Side-chain replacements in a minibinder against apolipoprotein N-acyltransferase

A phenylalanine jutted from the middle of this site, on a helical surface rich in leucines and interrupted by prolines. The target was apolipoprotein N-acyltransferase from Bacteroidota, possibly just one domain of it, and the binder was a 66-residue, three-helix design. Nothing here was measured: the structures were predicted, and every change in binding came from a computer model judging those interfaces.

Target sequence: MNAWWYFGLTLVLEFPIVYLFYKKQGKLMWAPFVLLNLFTWPLLHYLMLTTRFSLPLMEIGVAGVEMIGYKILLSSSWTKSFAVSFAANAFSYGVGVLINHFL

Starting binder: DFEEELRKAFSNKKARDLFYVFYEILEGMLEYMKKNYPDYDPSIFEFAMAFFDYVKEIADEVEAEQ

Co-folded model of the target and the binder:
Amino acid sequence: MNAWWYFGLTLVLEFPIVYLFYKKQGKLMWAPFVLLNLFTWPLLHYLMLTTRFSLPLMEIGVAGVEMIGYKILLSSSWTKSFAVSFAANAFSYGVGVLINHFL
Amino acid sequence: DFEEELRKAFSNKKARDLFYVFYEILEGMLEYMKKNYPDYDPSIFEFAMAFFDYVKEIADEVEAEQ
Repeated sequence: MNAWWYFGLTLVLEFPIVYLFYKKQGKLMWAPFVLLNLFTWPLLHYLMLTTRFSLPLMEIGVAGVEMIGYKILLSSSWTKSFAVSFAANAFSYGVGVLINHFL
Repeated sequence: DFEEELRKAFSNKKARDLFYVFYEILEGMLEYMKKNYPDYDPSIFEFAMAFFDYVKEIADEVEAEQ
């Protein structure tokens, strides 16, 4: 599978979680979601190539960047942006681990 | 409407400033990758950069209207 299939899967897994946290704001939130993931996914690949950091550590860094993004782009709170960013990334990471375990 | 939602988000100067920071970082990452990893398939970075170029036009329009 190429990197594009994994990106698409990540978006499908994370969007429902992000939607559930932000749907009550009455705003269309998918635009910031797409924009942030199109930044953090190349960022993850960059870190994988240029550093010796473990994948979990790099995923924590990605979640931190997305937390800042949700806070500012959706005018959210630090608590809510932290919860949504880390929950969504933990879910997609966990599913990825399960998929790789059964291959 | 995707473009309308971006214009709403970019009415906030902090959101525009954050986007410009992300834009510069992405651009720098692509340039670094092309120079130091020429055999690596850059399609992910190029697609993201093209999308950010489009979004930058929207952000610039909002900036000019302020």

That phenylalanine was the target's F39, which met the binder's second and third helices. Each variant was built on and compared with the template, meaning the best design so far.

The first replacement was I44P, in the binder's third helix, where the isoleucine touched target A3, W4, W41, P42 and H45. The mutation was predicted to spare affinity, and the template stayed as it was. Proline reached only W41. It often fits near the start of a helix, which may explain the tolerance, though the lost contacts came at surprisingly little cost.

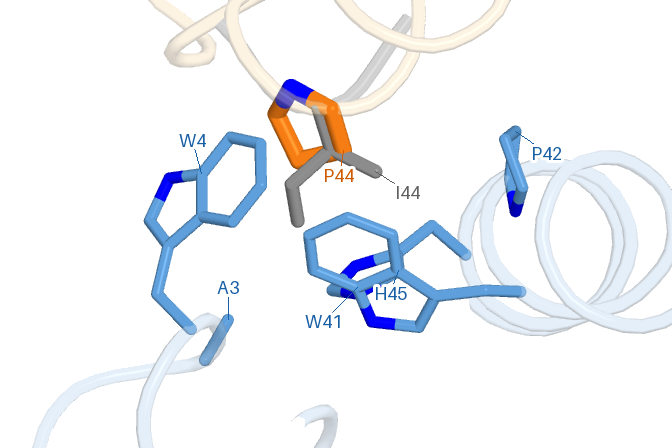
I44P beside target A3, W4, W41, P42 and H45, with the old side chain gray, the new one orange and target residues blue. Only one of the repeated predictions is pictured each time, with dashes for its possible hydrogen bonds; the text follows the consensus of the predictions, so the two can differ.

Binder Y32, in the second helix, lay against target Y46 and T50. Y32F was expected to leave affinity intact and was not adopted. Phenylalanine kept the same neighbors, suggesting that the hydroxyl added little.

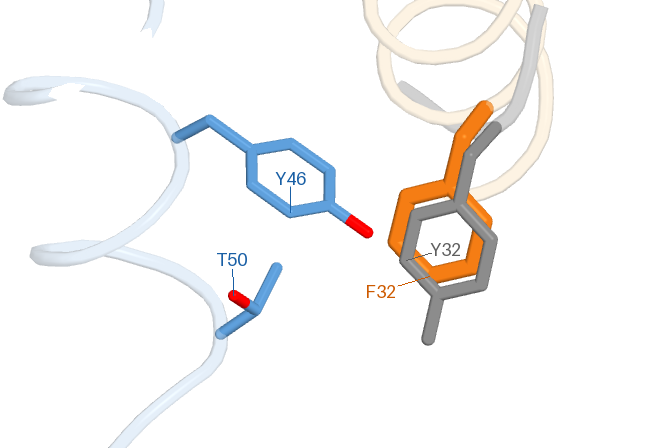
Y32F with target Y46 and T50.

F52L changed a third-helix ring that rested on target L35, L38 and F39. With this replacement, the model said, the target would find the binder a looser partner, so F52 stayed. Leucine only grazed L35, probably being too small to span that hydrophobic patch. Elsewhere, binder L18 traded target I68 for L73, and binder Y37 lost its hydrogen bond to the backbone of target L49.

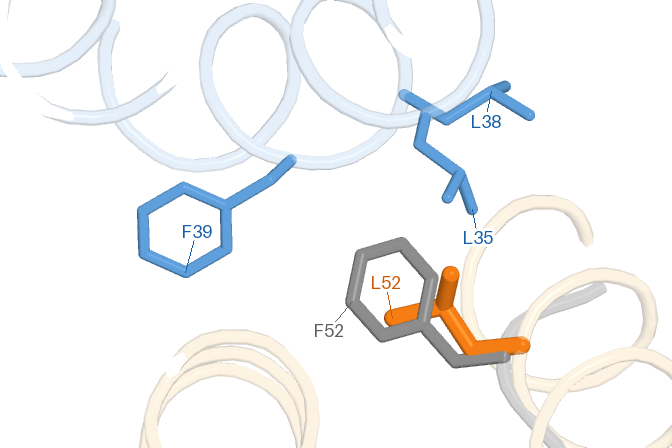
F52L with target L35, L38 and F39.

Next came L18M, at a second-helix leucine touching target I68 and I72. In silico, the variant's affinity was on par with the template's, and it was set aside. Methionine added target G69 and L73, while binder F22 lost target L36, so the gain and loss may have canceled.

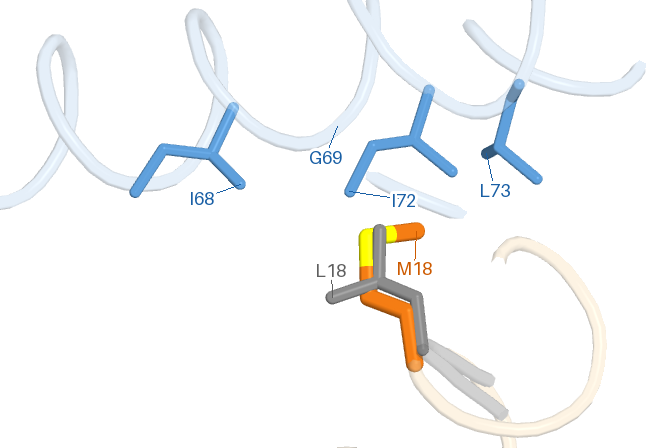
L18M with target I68, G69, I72 and L73.

E5L replaced a first-helix glutamate that touched target L28 and hydrogen-bonded to its backbone. The mutation boosted predicted affinity, and this variant became the template. Leucine gave up the hydrogen bond but lay against target K27 and L28, and binder K8 now reached L28 too. Binder F2 lost target W30, and binder F19 lost target L35. Burying a carboxylate is costly, so a nonpolar side chain plausibly suited this greasy spot better.

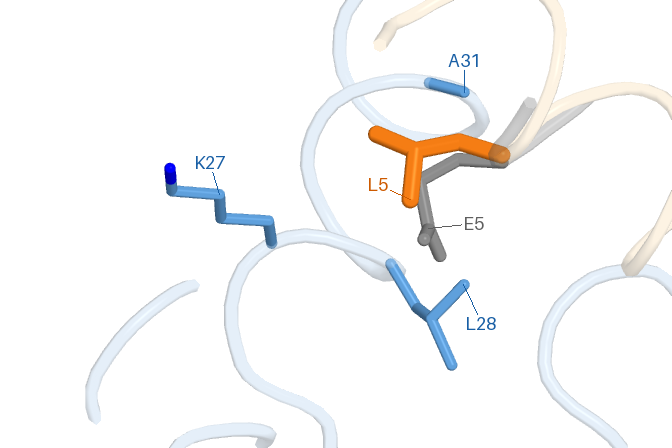
E5L with target K27, L28 and A31.

Binder F22, in the second helix, spanned target L36, F39 and V65. F22L was expected to leave affinity about where it was, and the template was unchanged. Leucine held only F39, but binder F19 regained target L35, perhaps making up the difference.

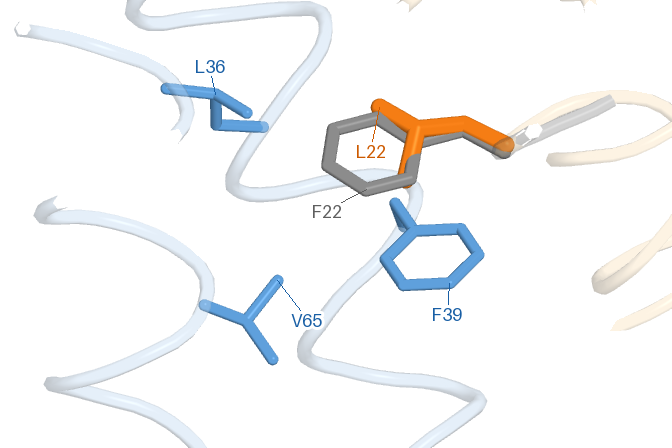
F22L with target L36, F39 and V65.

I44P was then tried on the E5L template, where the isoleucine contacted target W4, W41 and P42. The model suggested the target would find this variant an unchanged partner, and I44 was retained. Again proline touched only W41, so the isoleucine's wider reach seemed to count for little.

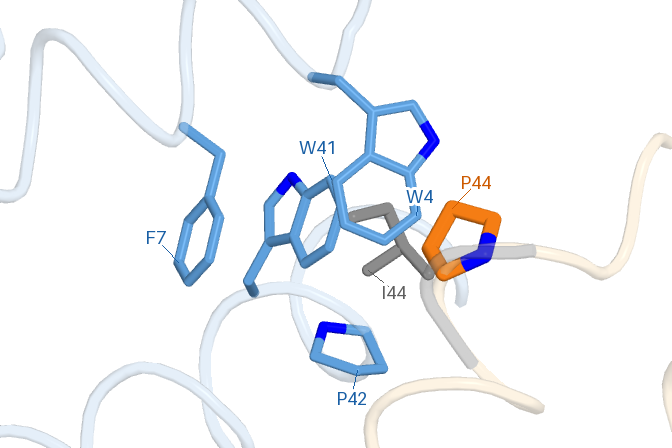
I44P with target W4, F7, W41 and P42.

A15L enlarged a second-helix alanine that sat against target L73. Computed affinity declined sharply relative to the template, and the variant was dropped. Leucine lost L73 and merely brushed target I72. Binder F22 also lost target V65, although binder F2 recovered target W30. The likely reading was a space too tight for leucine, whose bulk nudged the helix away.

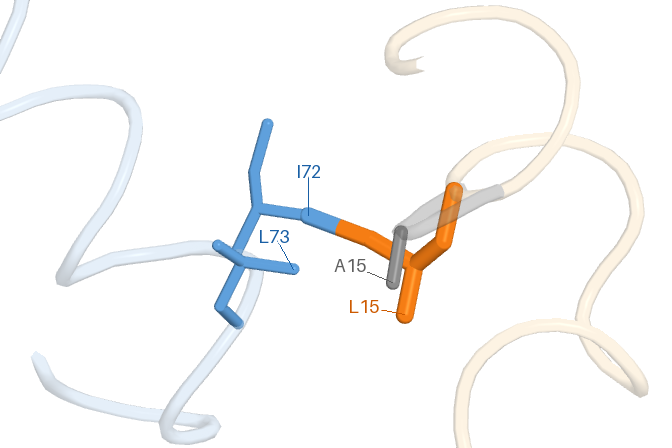
A15L with target I72 and L73.

Y37F altered a binder loop tyrosine that touched target L49 and T50 and hydrogen-bonded to the L49 backbone. The mutation spared modelled affinity and was not carried forward. The ring kept both neighbors without the hydrogen bond, which perhaps was worth little at the rim of the interface, where water could compete.

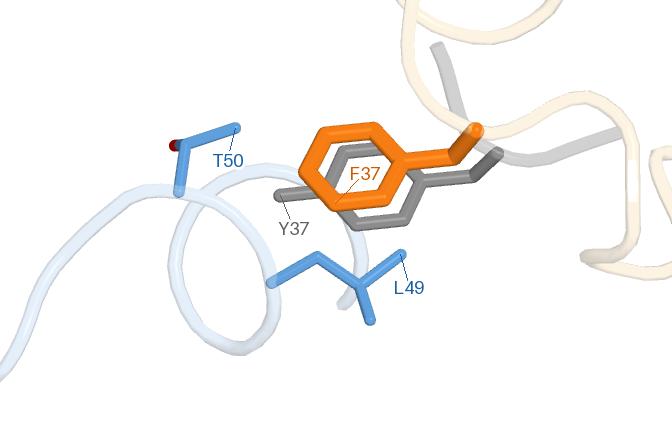
Y37F with target L49 and T50.

Binder A48, in the third helix, touched target L38. A48S was expected to raise affinity, and it joined E5L in the template. Serine kept the contact and added a hydrogen bond to the L38 backbone. Target P42 sat one turn along, and proline lacks the amide hydrogen that would normally pair with the L38 carbonyl. The serine hydroxyl plausibly satisfied that spare acceptor while adding very little bulk.

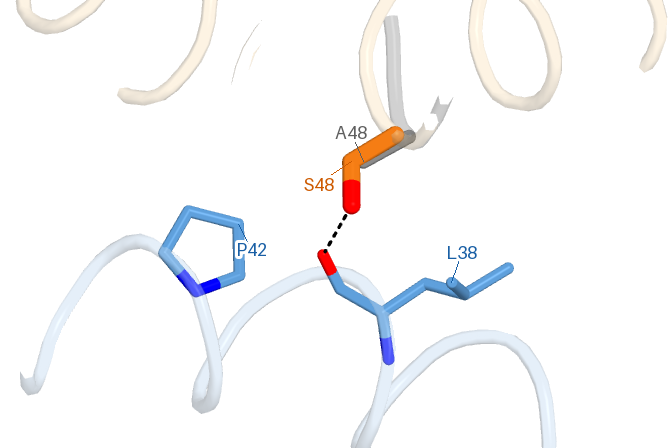
A48S with target L38 and P42.

A9L changed a first-helix alanine with no lasting hold on the target. By prediction, the target would find this variant a tighter partner, and the template became E5L/A9L/A48S. Leucine reached target P32 and L73, apparently filling an empty hydrophobic gap between two target helices. That seemed to outweigh binder L5 losing target L28 and binder L6 losing target A31.

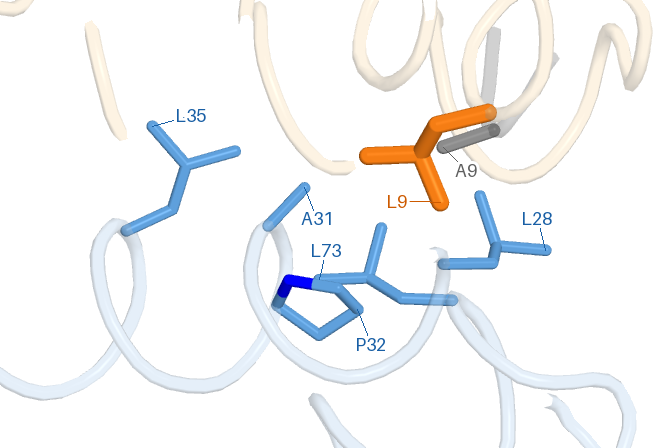
A9L with target L28, A31, P32, L35 and L73.

K8E reversed the charge of a first-helix lysine lying on target L28. In silico, affinity matched the template's, and the lysine stayed. Glutamate touched L28 as well, so the contact probably relied on the carbon stem of either side chain.

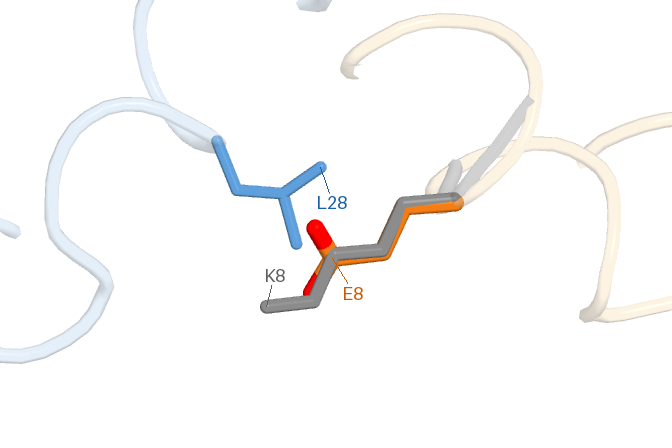
K8E with target L28.

Y32F returned on this template, with the binder's tyrosine still against target Y46 and T50. The mutation made no real difference to predicted affinity and was left out. Both contacts survived, again suggesting that the ring did the work.

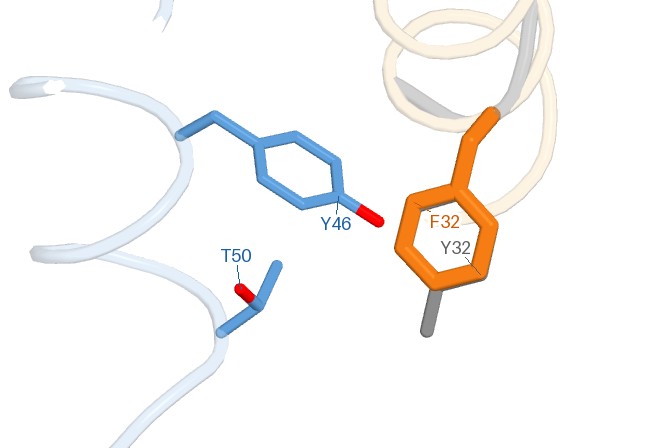
Y32F with target Y46 and T50.

Binder L26, in the second helix, nestled against target F39 and P42. L26M was expected to preserve affinity, and the template stood. Methionine met the same residues, as one might expect from a flexible hydrophobic side chain of similar size.

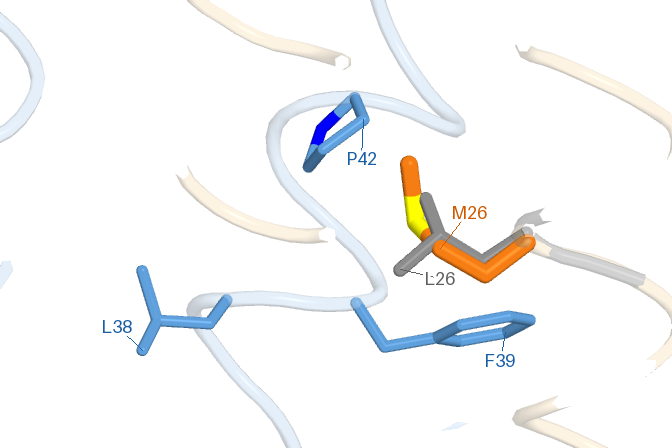
L26M with target L38, F39 and P42.

I44P came up again, with the binder's isoleucine now touching target W4, W41, P42 and H45. As modelled, the target would find the variant neither tighter nor looser, so it was passed over. Proline kept W41 and H45. Its tolerance on each template pointed to a forgiving position.

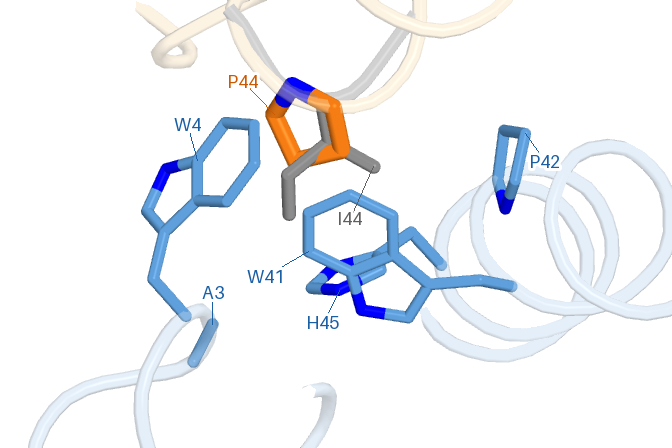
I44P with target A3, W4, W41, P42 and H45.

S43A removed the hydroxyl from a third-helix serine that had hydrogen-bonded to target W4 in the starting design but by now only skimmed it. Computed affinity was level with the template's, and S43 remained. Alanine skimmed W4 too, so there was probably little to lose. Binder L9 slipped off target P32 without evident cost.

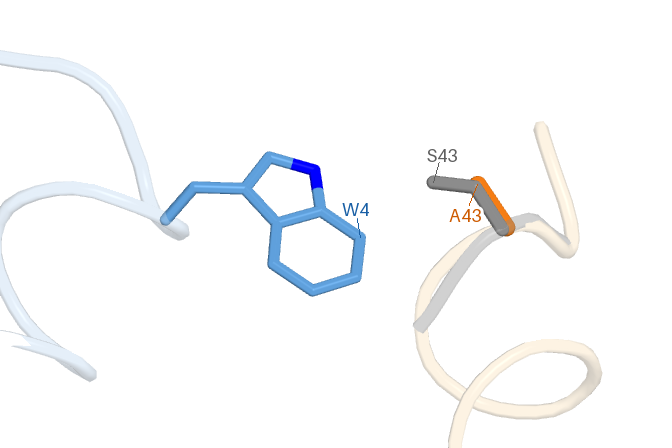
S43A with target W4.

Y40F changed a binder loop tyrosine leaning on target L49. The mutation was predicted to spare affinity and was not kept. Phenylalanine leaned on L49 as well, implying another dispensable hydroxyl.

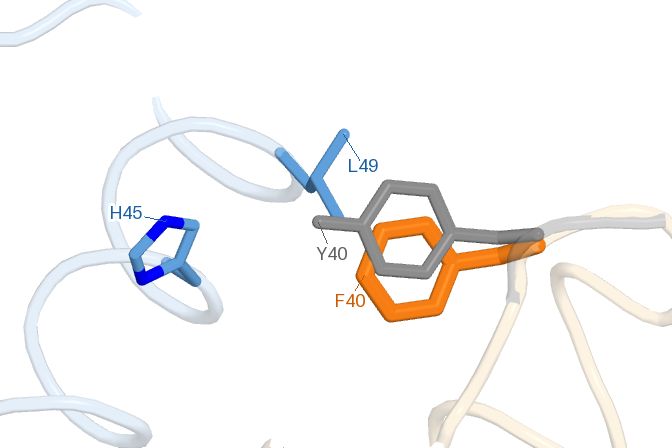
Y40F with target H45 and L49.

Binder F10, in the first helix, made only glancing contact with target L35. F10Y was expected to lower affinity, so the phenylalanine stayed. Tyrosine's contact with L35 was just as faint, but binder F2 lost target V34 and binder A15 lost target L73. The hydroxyl may have disturbed how the binder's helices sat, since the local contact did not explain the drop.

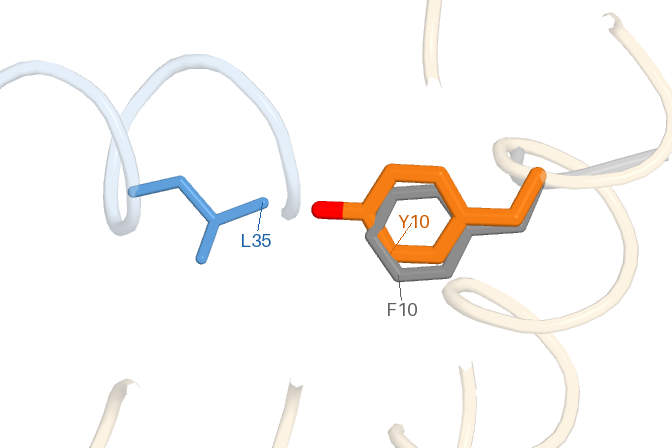
F10Y with target L35.

I25W put a large ring in place of a second-helix isoleucine touching target F39. The prediction was that the target would find it an equivalent partner, and the template did not change. Tryptophan contacted F39, and binder M29 now did too, but the extra bulk reached no new target residue, which may be why it brought no gain.

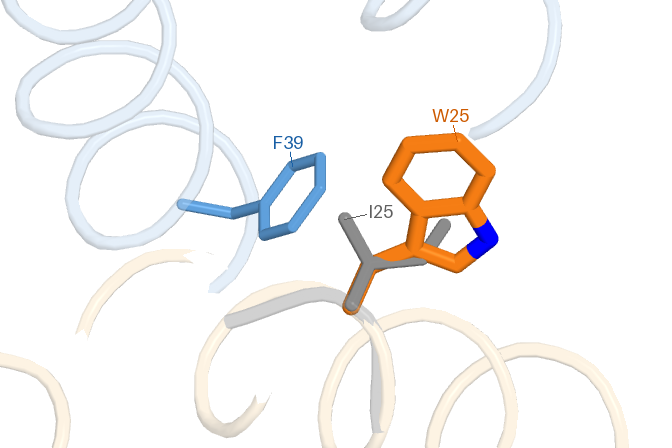
I25W with target F39.

The best design overall was E5L/A9L/A48S. Its predicted binding was far better than that of the starting design, and its interface was modelled with confidence.

Final binder: DFEELLRKLFSNKKARDLFYVFYEILEGMLEYMKKNYPDYDPSIFEFSMAFFDYVKEIADEVEAEQ

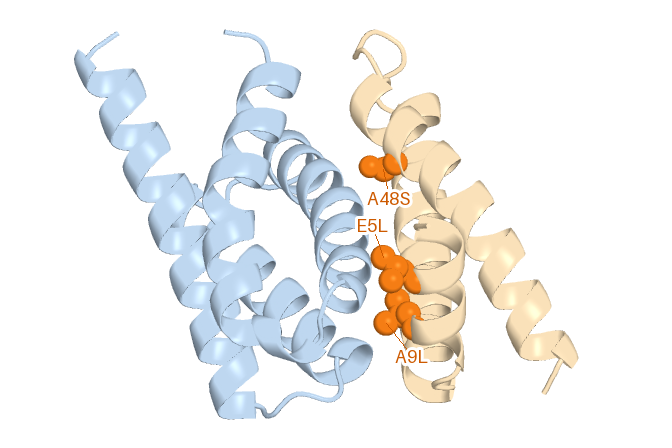
The whole final complex, with the target pale blue, the binder pale orange and the side chains that differ from the start as orange spheres.

Taken together, the predictions favored a broad hydrophobic face with a well-placed hydrogen bond donor. Binder F22, I25, L26 and F52 surrounded target F39, and binder F47, F51 and V55 covered the stretch around target L35 and L38. Binder M29, M33 and F45 lined target P42 through L49. Of these, only 22, 25, 26 and 52 were varied. Position 52 preferred its aromatic ring to leucine, while the others each accepted a different hydrophobic side chain.

The predicted gains came from leucine at binder position 5 beside target K27, leucine at 9 between target P32 and L73, and serine at 48 bonding to the target L38 backbone. The hydroxyls at binder 32, 37, 40 and 43 appeared optional, and 8, 18 and 44 tolerated the replacements tried. The changes the predictions argued against were shrinking F52, adding a hydroxyl to F10 and, above all, adding bulk at A15, which already sat against target L73.